Student: Our target is 3-hydroxyacyl-CoA dehydrogenase from Bacteroidota, possibly one domain of it: MNIAAKGQPNQIEELRALISNHPILPFKINEIDSYDIIFDLDFDDTPEQIQHYIDLKGKLIVVGAVKVQLEEILAEVGTMPSSTIIGMNALPTFINRSLMECCALNEYDVAIANEKLKAIGIETRFVASRVGLVTPRIVCMIINEAYFTVQEGTASREDIDLGMKLGTAYPKGPFEWSQEIGLEHVYETLEALYQDTKDERYKICPLLKTEYLKGFISPAP
The starting binder is a 63-residue minibinder: MSTEELLDEIIEVLEKIKKMDEDAYEALLIIFEGLVEKLKDMDDEDAKEFLKRQIKFFKGFLH

Predicted complex (target, then binder):
């Protein structure tokens, strides 16, 4: 079984740790027909990659689909894939988990993906195919509300992080976790959630936005 | 007691969140239970201040 992955180094490291008994090949477009399973972990940032997958046959393609909705991407293509394409939560910190959070177009794809992923040691949880899925939506909301609390002067960042280190479910506070995910991913997930739903719950805290923007400003040489 | 009244307010907020978003409710309930555990090590005045700050955090999920 040939497994290939595309993504940032930290995402690929998490995937290697998750499936320790299977070598992971670097993704190469000229070898695409040789792969049985393809992980496109940064698909959220490069959804045009769908063009490489749409006509493949007999494969499982697992794409990061937190900031984008799988149905929207495929509707823009206008045809159903010839392989099974599913979404996953591939944001940094979420890949090397006991359950891979996934979404699919239909129950047939759920069954195929679950069987193939279990064969390589991945347990899955399928959720509704929506922007934000479940876990990244909730974690980003928690981070956003922590920023509102700091902005309003109610508590310091350190106080919030210490107060919210709550066992295995939340081993790090929201500010520490936002840095490990990457604040840009938190920002972009919240922006995508707001655009998809128009729900006021996803309006980005001004302090969070300010810090996101500062990440693009290099210090003077 | 004032600490108990502040806890009841968070519980009321959680019940409203449950009606809107069951997945958010489940995550926030875990956080709330952890906060309750932390209160066991606080005196009453520290507990009240801590809870007043936490009520605003939980209410943020209603909008």
């Amino acid at each position: 079984m040939n497994i290939a992955a595309k993504g940032q180094p930290n995402q690929i490291e998490e995937l290697r740790a998750l499936i320790s008994n299977h070598p992971i090949l670097p993704f190469k477009i000229n070898e695409i027909d040789s792969y049985d399973i393809i992980f496109d972990l940064d698909f959220d940032d490069t959804p045009e990659q769908i063009q490489h997958y749409i006509d493949l046959k007999g494969k499982l393609i697992v794409v990061g689909a937190v900031k984008v909705q799988l149905e929207e991407i495929l509707a823009e293509v206008g045809t159903m894939p010839s392989s099974t394409i599913i979404g996953m939560n591939a944001l940094p910190t979420f890949i090397n988990r006991s359950l891979m959070e996934c979404c699919a177009l239909n129950e047939y794809d759920v069954a195929i993906a679950n069987e193939k992923l279990k064969a390589i040691g991945i347990e899955t949880r399928f959720v509704a195919s929506r922007v934000g899925l479940v876990t990244p939506r909730i974690v980003c909301m928690i981070i956003n509300e922590a920023y509102f609390t700091v902005q309003e002067g109610t508590a310091s960042r350190e106080d919030i992080d210490l107060g919210m280190k709550l066992g295995t479910a939340y081993p790090k506070g929201p500010f520490e976790w936002s840095q490990e995910i990457g604040l840009e991913h938190v920002y972009e997930t919240l922006e995508a959630l707001y655009q998809d739903t128009k729900d006021e719950r996803y309006k980005i805290c001004p302090l969070l936005k300010t810090e996101y923007l500062k990440g693009f400003i290099s210090p003077a040489p | 007691m004032s600490t108990e009244e502040l806890l009841d307010e968070i519980i009321e907020v959680l019940e409203k969140i449950k009606k809107m978003d069951e997945d958010a409710y489940e995550a926030l309930l875990i956080i709330f239970e952890g906060l309750v555990e932390k209160l066991k090590d606080m005196d009453d005045e520290d507990a009240k201040e801590f809870l007043k700050r936490q009520i605003k955090f939980f209410k943020g999920f209603l909008h």
How does it sit on the target?

Tutor: It uses its second and third helices and the loop before the second. The binder's Asp21 forms salt bridges with target Arg137 and Arg201, and Asp23 rests on Val134. Ile31 lies against Ile142, Leu166 and Tyr170, with Lys38 on Gly163. From helix 3, Arg53 covers Thr154 and Ala155, Lys56 pairs with Glu152, Phe57 meets Ile142, Glu145 and Met164, and Phe61 meets Met141, Ile142 and Glu145. Every structure and outcome we discuss is a model's prediction, not a laboratory measurement.

Student: The first trial is Gln54Phe, in helix 3. How does it compare with the starting design in affinity for the target?

Tutor: Gln54 only grazes target Met164. The variant is predicted to outperform the baseline by a large margin, and becomes the new one. Phe54 now covers Ile160, Gly163 and Met164, while the binder's Ile31 adds Met164 and Lys38 hydrogen-bonds to the backbone of Gly163 and Lys165. The likely reason is that a large aromatic ring suits this greasy patch better than a polar side chain.

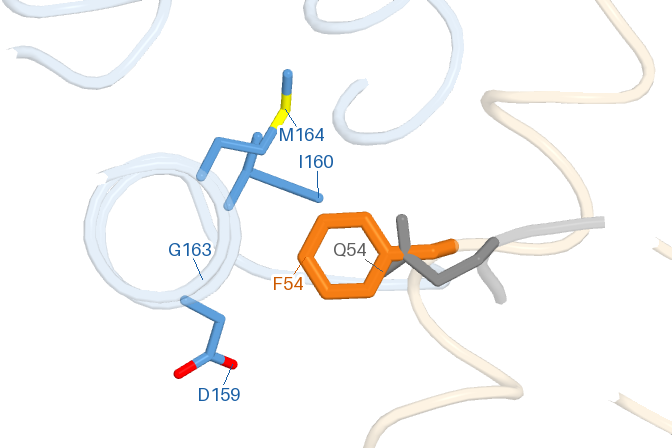
Close-up of Gln54Phe, old side chain gray and new one orange, with target residues Asp159, Ile160, Gly163 and Met164 in blue. These views use one predicted model apiece and draw its polar contacts as dashes; the text goes by what most predictions agree on, which may be fewer bonds.

Student: Next come four replacements together: Asp21Lys, Asp23Ala, Ile31Leu and Arg53Phe. How would you describe their impact on binding?

Tutor: In the baseline, Asp21 pairs with Arg137 and Arg201; Asp23 pairs with Arg137 and touches Val134 and Ile138; Ile31 meets Ile142, Met164, Leu166 and Tyr170; Arg53 pairs with Asp159 and lies on Ala155. The predicted impact is strongly negative, so the baseline stays. The model settles on no reliable placement, so there are no new contacts to read. Lysine would set positive charge against two arginines, which may contribute, but the four changes can't be separated.

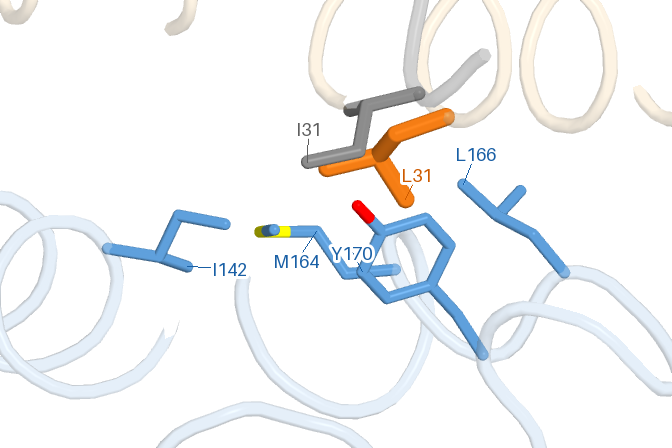
Close-up of Ile31Leu, the variant laid onto the earlier design's pose, with target residues Ile142, Met164, Leu166 and Tyr170.

Student: Does the binder bind better with Arg53Ile and His63Arg?

Tutor: Arg53 pairs with Asp159 and touches Ala155, while His63, in the final loop, lies on Arg201. The prediction is no, much worse; the baseline stays. Ile53 finds no lasting partner, Arg63 merely brushes Arg201, and the binder shifts. Asp21 loses Arg201 and Asp23 loses Arg137, though Glu26 gains a salt bridge with Arg125, and Ala24 and Leu28 reach Ile138. The lost charge pairs probably matter, but the trial can't say which replacement moved the binder.

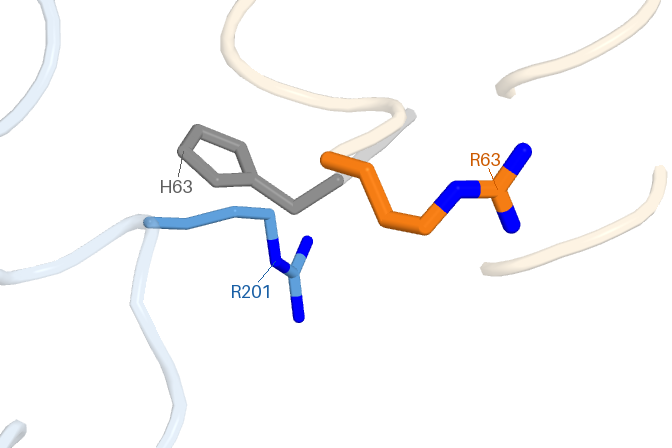
Close-up of His63Arg, the old binder laid onto the new pose, with target residue Arg201.

Student: Do Ala27Leu, Leu35Lys, Phe57His and Gly60Thr sacrifice binding strength?

Tutor: Ala27 makes a hydrogen bond to Tyr170 through its own backbone. Leu35 skims Gly163 and Leu166, Phe57 sits against Ile142, Glu145, Ala146 and Met164, and Gly60 is just within reach of Glu145. Yes, a great deal of strength is predicted to be lost, and the baseline stays. No trustworthy placement emerges. Histidine is smaller and more polar than phenylalanine, which may suit Phe57's pocket poorly, but the blame is shared among four changes.

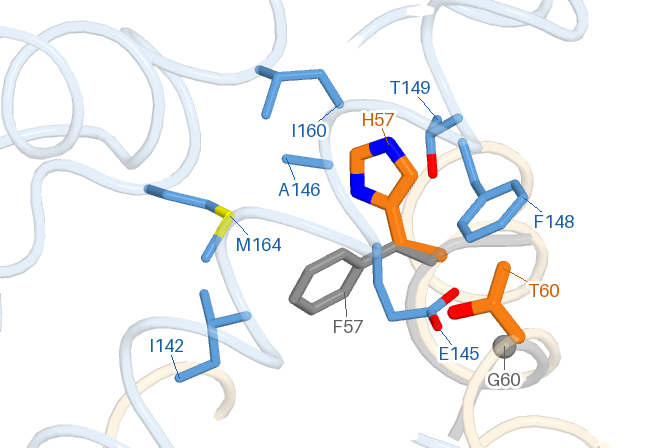
Close-up of Phe57His and Gly60Thr, the variant laid onto the earlier design's pose, with target residues Ile142, Glu145, Ala146, Phe148, Thr149, Ile160 and Met164.

Student: Do Gly34Asp and Gly60Leu together represent an improvement?

Tutor: Both glycines do little at the interface: Gly34 grazes Leu166 and Gly60 grazes Glu145. The prediction is a severe regression, so the baseline stays. Again the model offers no dependable placement, and such slight contacts don't explain so large a drop.

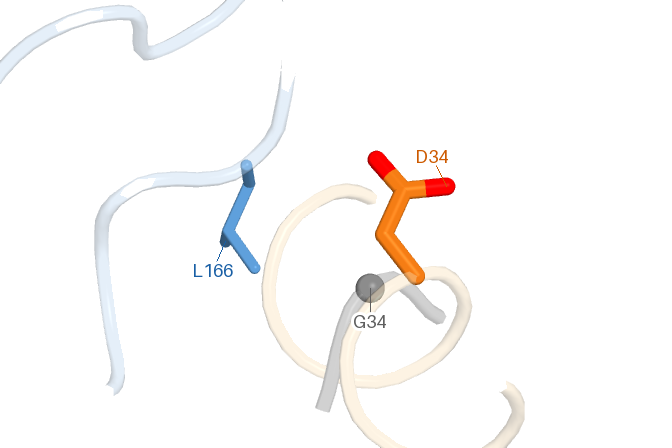
Close-up of Gly34Asp, the variant laid onto the earlier design's pose, with target residue Leu166.

Student: Now Asp23Glu and His63Arg. Would that make a stronger or weaker binder?

Tutor: Asp23 pairs with Arg137 and touches Val134 and Ile138; His63 lies on Arg201. The predicted result is stronger, and this pair becomes the baseline. Glu23 keeps Arg137 and Val134. Arg63 now pairs with Glu145 and covers Phe148, while Lys56 no longer lies along Glu152. Arginine's positive charge plausibly suits Glu145, though the two replacements share the credit.

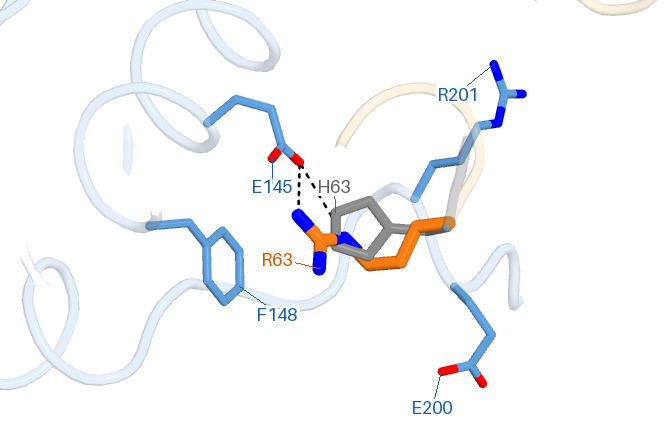
Close-up of His63Arg, with target residues Glu145, Phe148, Glu200 and Arg201.

Student: How does the Thr3Val, Ala24Val variant compare with the baseline in affinity?

Tutor: Thr3, in helix 1, has no lasting target contact, and Ala24 only skims Arg137 and Ile138. The variant is predicted to do better, and is carried forward. Val24 now rests on Met141, Val3 still touches nothing, and Lys56 loses its salt bridge with Glu152. The larger greasy side chain at 24 probably helps, but the pair was never split.

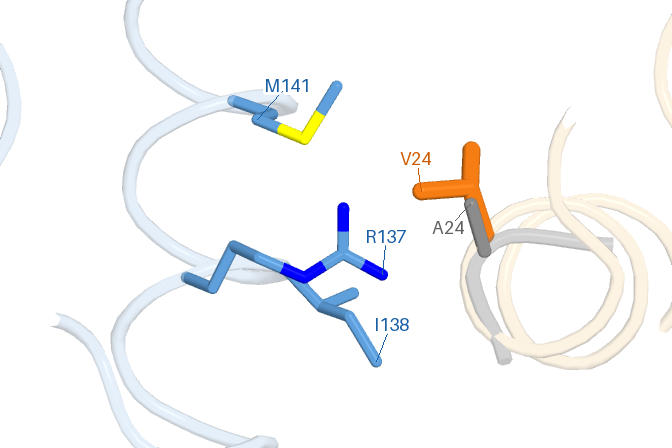
Close-up of Ala24Val, with target residues Arg137, Ile138 and Met141.

Student: What is the impact of Phe50Met alone?

Tutor: Phe50, in helix 3, lies against Gly163. The predicted impact is negative, and the baseline stays. Met50 has no steady partner. Nearby, Lys38 loses its hydrogen bond to the backbone of Lys165 and its contact with Leu166, and Phe54 loses Ile160, although Lys56 regains Glu152. With only one change, the drop belongs to position 50; the flat aromatic ring seems to suit this spot better than methionine's flexible chain.

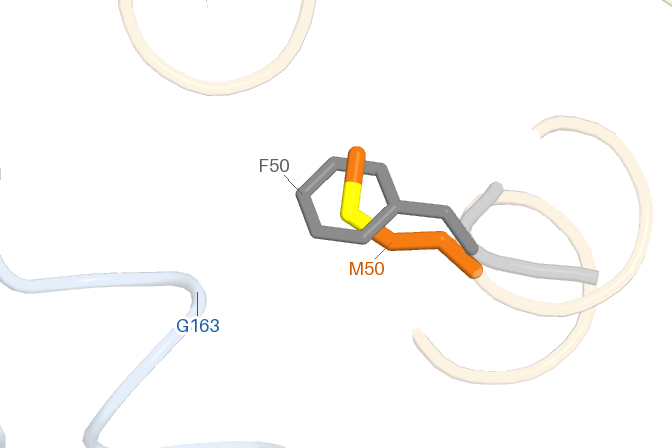
Close-up of Phe50Met, with target residue Gly163.

Student: Does the binder do better with Ala27Pro, Ile31Glu, Phe57Tyr and Gly60Ala?

Tutor: Ala27 has its backbone hydrogen bond to Tyr170, Ile31 covers Met164, Leu166 and Tyr170, Phe57 covers Ile142, Glu145, Ala146 and Met164, and Gly60 brushes Glu145. No, much worse, by prediction; the baseline stays. The binder shifts. Pro27 touches Ile138, Glu31 keeps only Tyr170, Tyr57 keeps Glu145 and Met164, and Ala60 grazes Met141, Glu145 and Arg201. A charged glutamate is probably a poor replacement for greasy Ile31, but the other three changes may also contribute.

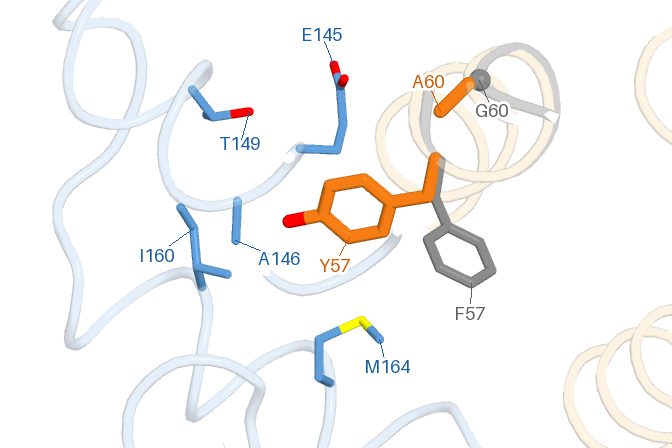
Close-up of Phe57Tyr and Gly60Ala, the old binder laid onto the new pose, with target residues Glu145, Ala146, Thr149, Ile160 and Met164.

Student: Do Lys19Glu, Val24Leu, Leu28Asp and Arg53Ile sacrifice strength?

Tutor: Lys19 has no steady contact, Val24 rests on Met141, Leu28 grazes Ile142, and Arg53 lies on Ala155 and Asp159. No, strength is predicted to improve, and all four carry forward. Leu24 now meets Ile138, Ile53 covers Thr154 and Ala155, and positions 19 and 28 are as before. Some contacts go: Ile30 with Tyr170, Lys38 with Leu166, Phe54 with Ile160. The greasy residues at 24 and 53 may help, but the gain can't be divided. Arg53Ile also appeared in a trial that fared badly, so its effect seems to depend on its company.

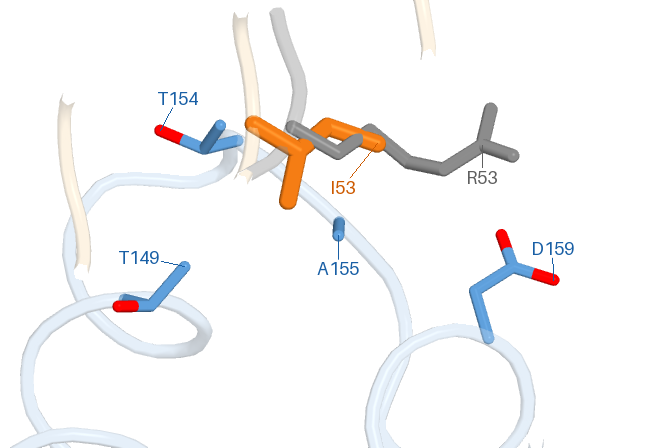
Close-up of Arg53Ile, with target residues Thr149, Thr154, Ala155 and Asp159.

Student: Are Asp21Trp, Glu23His, Leu35Asn and Phe57Leu an improvement?

Tutor: Asp21 pairs with Arg137 and Arg201. Glu23 pairs with Arg137 and touches Val134 and Ile138. Leu35 skims Gly163 and Leu166, and Phe57 covers Glu145, Ala146 and Met164. The prediction is a large regression, with no placement to rely on, so the baseline stays. Removing both acids that face the target's arginines is a likely factor, though not an isolated one.

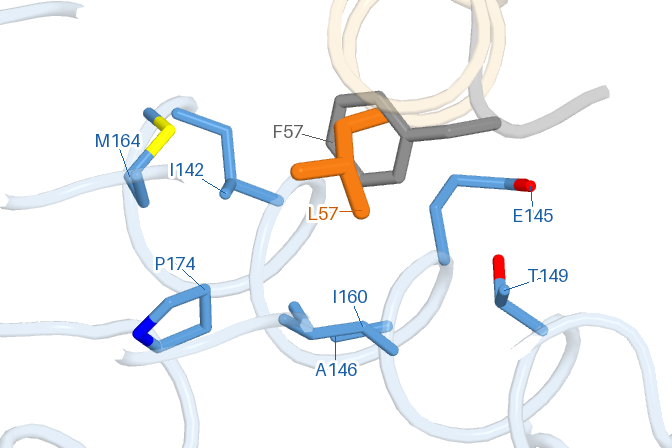
Close-up of Phe57Leu, with target residues Ile142, Glu145, Ala146, Thr149, Ile160, Met164 and Pro174.

Student: Would Ile30Lys with Arg63Tyr be stronger or weaker?

Tutor: Ile30 only grazes Leu166 and Ala169, while Arg63 pairs with Glu145 and covers Phe148. Much weaker, by prediction, and the baseline stays. The placement is too uncertain to read. Tyrosine lacks the positive charge that pairs with Glu145, which may matter, but Ile30Lys could also be responsible.

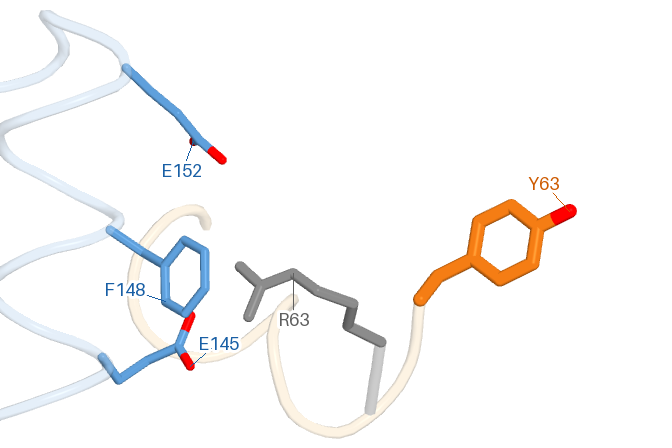
Close-up of Arg63Tyr, the variant laid onto the earlier design's pose, with target residues Glu145, Phe148 and Glu152.

Student: How does Leu24Arg with Gly60Leu compare with the baseline?

Tutor: Leu24 rests on Ile138 and Gly60 brushes Glu145. The pair is predicted to fall short, and the baseline stays. Yet contacts appear: Arg24 pairs with Glu145, Leu60 covers Glu145 and Phe148, and Phe61 lies on Arg201 and hydrogen-bonds to it through its backbone. Against that, Asp21 loses Arg201, Glu23 loses Ile138 and Lys38 loses Gly163. Perhaps the gains don't repay the losses.

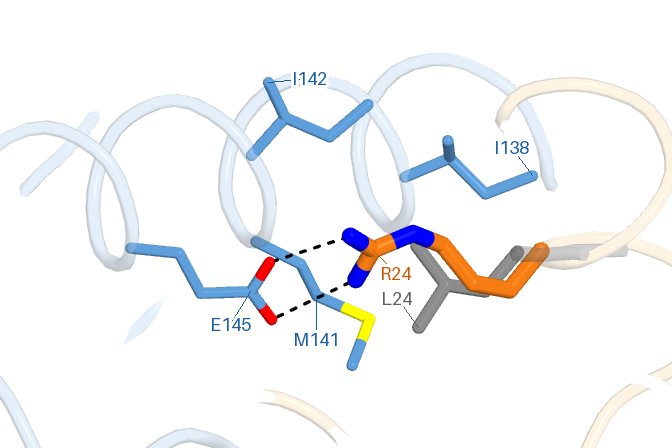
Close-up of Leu24Arg, with target residues Ile138, Met141, Ile142 and Glu145.

Student: And the impact of Leu24Tyr with Arg63Asn?

Tutor: Leu24 rests on Ile138; Arg63 pairs with Glu145 and covers Phe148. The predicted impact is strongly negative, without a credible placement, so the baseline stays. Uncharged asparagine can't replace the salt bridge to Glu145, a possible cause, but tyrosine at 24 is equally under suspicion.

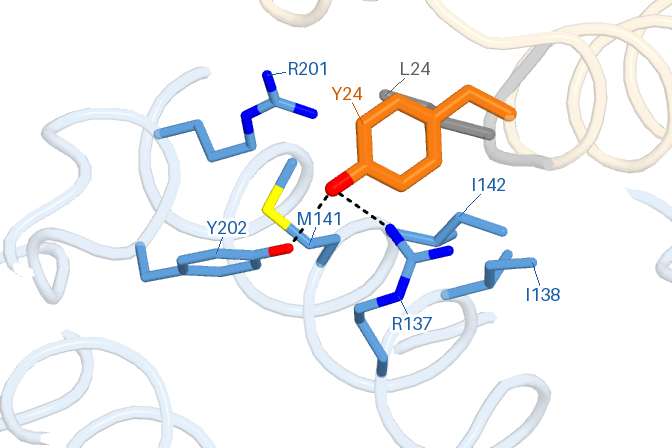
Close-up of Leu24Tyr, with target residues Arg137, Ile138, Met141, Ile142, Arg201 and Tyr202.

Student: Does the binder bind better with Asp21Pro alone?

Tutor: Asp21 holds salt bridges with both Arg137 and Arg201. No, far worse, by prediction; the baseline stays, and the model finds no firm placement. This is a single change, so the loss belongs to position 21. Proline has no charge to offer the arginines, the likeliest reason.

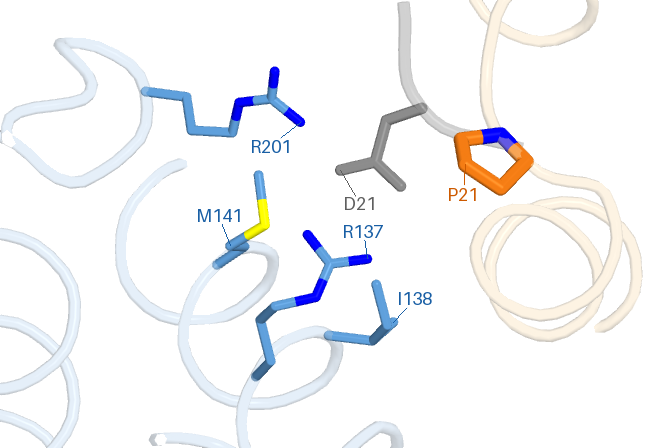
Close-up of Asp21Pro, the variant laid onto the earlier design's pose, with target residues Arg137, Ile138, Met141 and Arg201.

Student: Do Leu24Pro, Phe50Trp, Lys56Trp and Phe57Met sacrifice strength?

Tutor: Leu24 rests on Ile138, Phe50 on Gly163, and Phe57 on Glu145, Ala146 and Met164; Lys56 pairs with Glu152 and touches Thr154. Yes, a large predicted sacrifice, and the baseline stays. No placement holds up. Tryptophan can't supply lysine's charge to Glu152, but that is one possible cause among four changes.

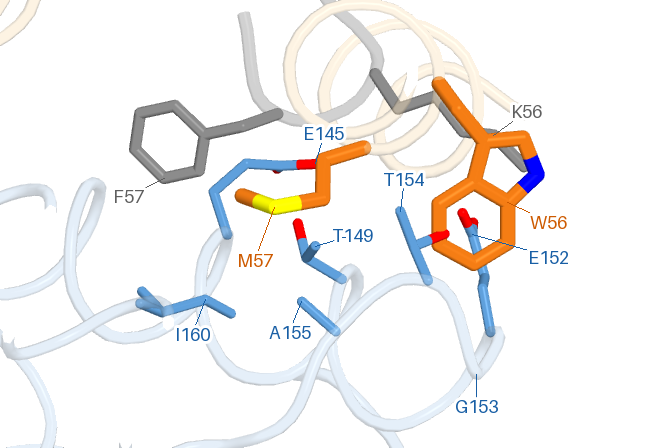
Close-up of Phe57Met and Lys56Trp, the variant laid onto the earlier design's pose, with target residues Glu145, Thr149, Glu152, Gly153, Thr154, Ala155 and Ile160.

Student: Is Asp21Trp, on its own this time, an improvement?

Tutor: Asp21 still pairs with Arg137 and Arg201. No, a severe regression is predicted, again with no firm placement, and the baseline stays. Tryptophan is large but uncharged, so size doesn't seem to make up for the missing negative charge. This one change is enough for a large predicted loss.

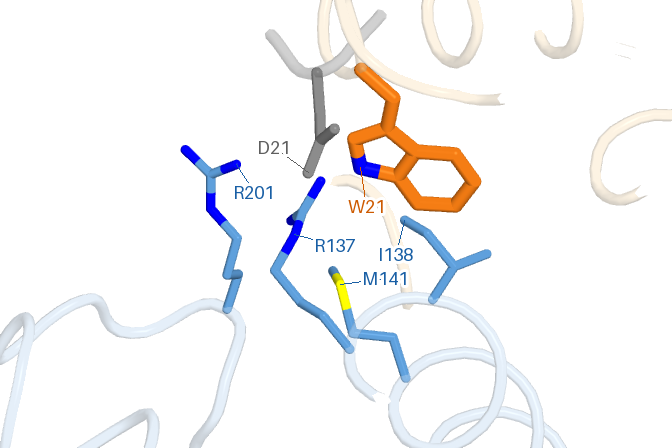
Close-up of Asp21Trp, the variant laid onto the earlier design's pose, with target residues Arg137, Ile138, Met141 and Arg201.

Student: Would Leu24Thr alone give a stronger or weaker binder?

Tutor: Leu24 rests on Ile138. Much weaker, by prediction, so the baseline stays. Thr24 merely grazes Arg137, Ile138, Met141 and Arg201, and Glu23 loses Ile138. Met20 gains Arg201, Ile30 gains Tyr170 and Lys38 gains Leu166, but these don't rescue it. Threonine is smaller and more polar than leucine, which probably weakens its hold on this greasy spot.

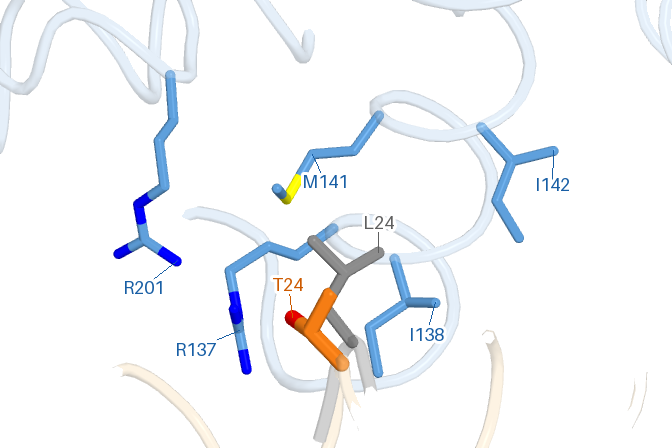
Close-up of Leu24Thr, with target residues Arg137, Ile138, Met141, Ile142 and Arg201.

Student: So which design is best overall?

Tutor: The one that came out of the Lys19Glu, Val24Leu, Leu28Asp and Arg53Ile trial, predicted to be far better than the start. Its sequence is: MSVEELLDEIIEVLEKIKEMDEELYEADLIIFEGLVEKLKDMDDEDAKEFLKIFIKFFKGFLR

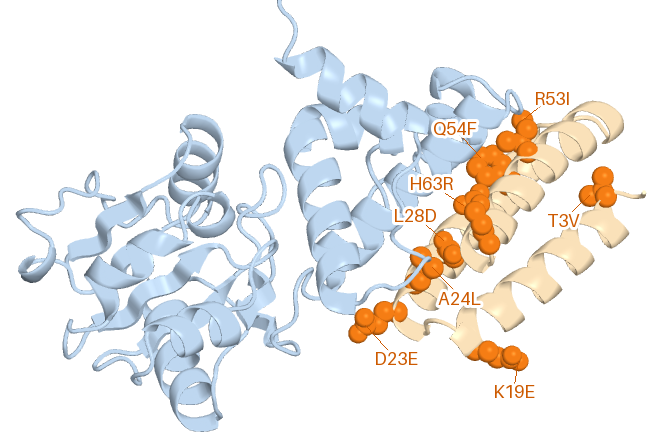
The whole final complex, target pale blue and binder pale orange, with side chains that differ from the start as orange spheres.

Student: What, then, does this target want from a binder?

Tutor: The predictions favor acids facing Arg137 and Arg201. Position 21 is the clearest case: proline and tryptophan each cost heavily alone. Position 23 carries an acid in every baseline, and losing it was tried only in groups that fared badly.

They also favor aromatic rings around Gly163 and Met164. Phe54 brought a large gain by itself, and Phe50 is preferred to methionine. Phe57 is best kept, since histidine, tyrosine, leucine and methionine all appeared in losing groups, though never alone. Phe61 makes steady contacts but was never varied.

At 24, a greasy, mid-sized leucine is favored over threonine; arginine, tyrosine and proline also lost, but in company. Ile31 suits its greasy surroundings, and Ile53 works in the final setting though not in an earlier one.

Positive charge fits near the target's acids: Arg63 by Glu145 and Lys56 by Glu152, with support from grouped trials only. Lys38, never varied, reaches the backbone of Leu162 and Lys165.

What to avoid, then, is removing the acid at 21 or putting a small polar residue at 24. Be cautious too with Gly60, as every trial that changed it lost, always alongside other replacements. And a new contact isn't a gain if it pulls established ones away.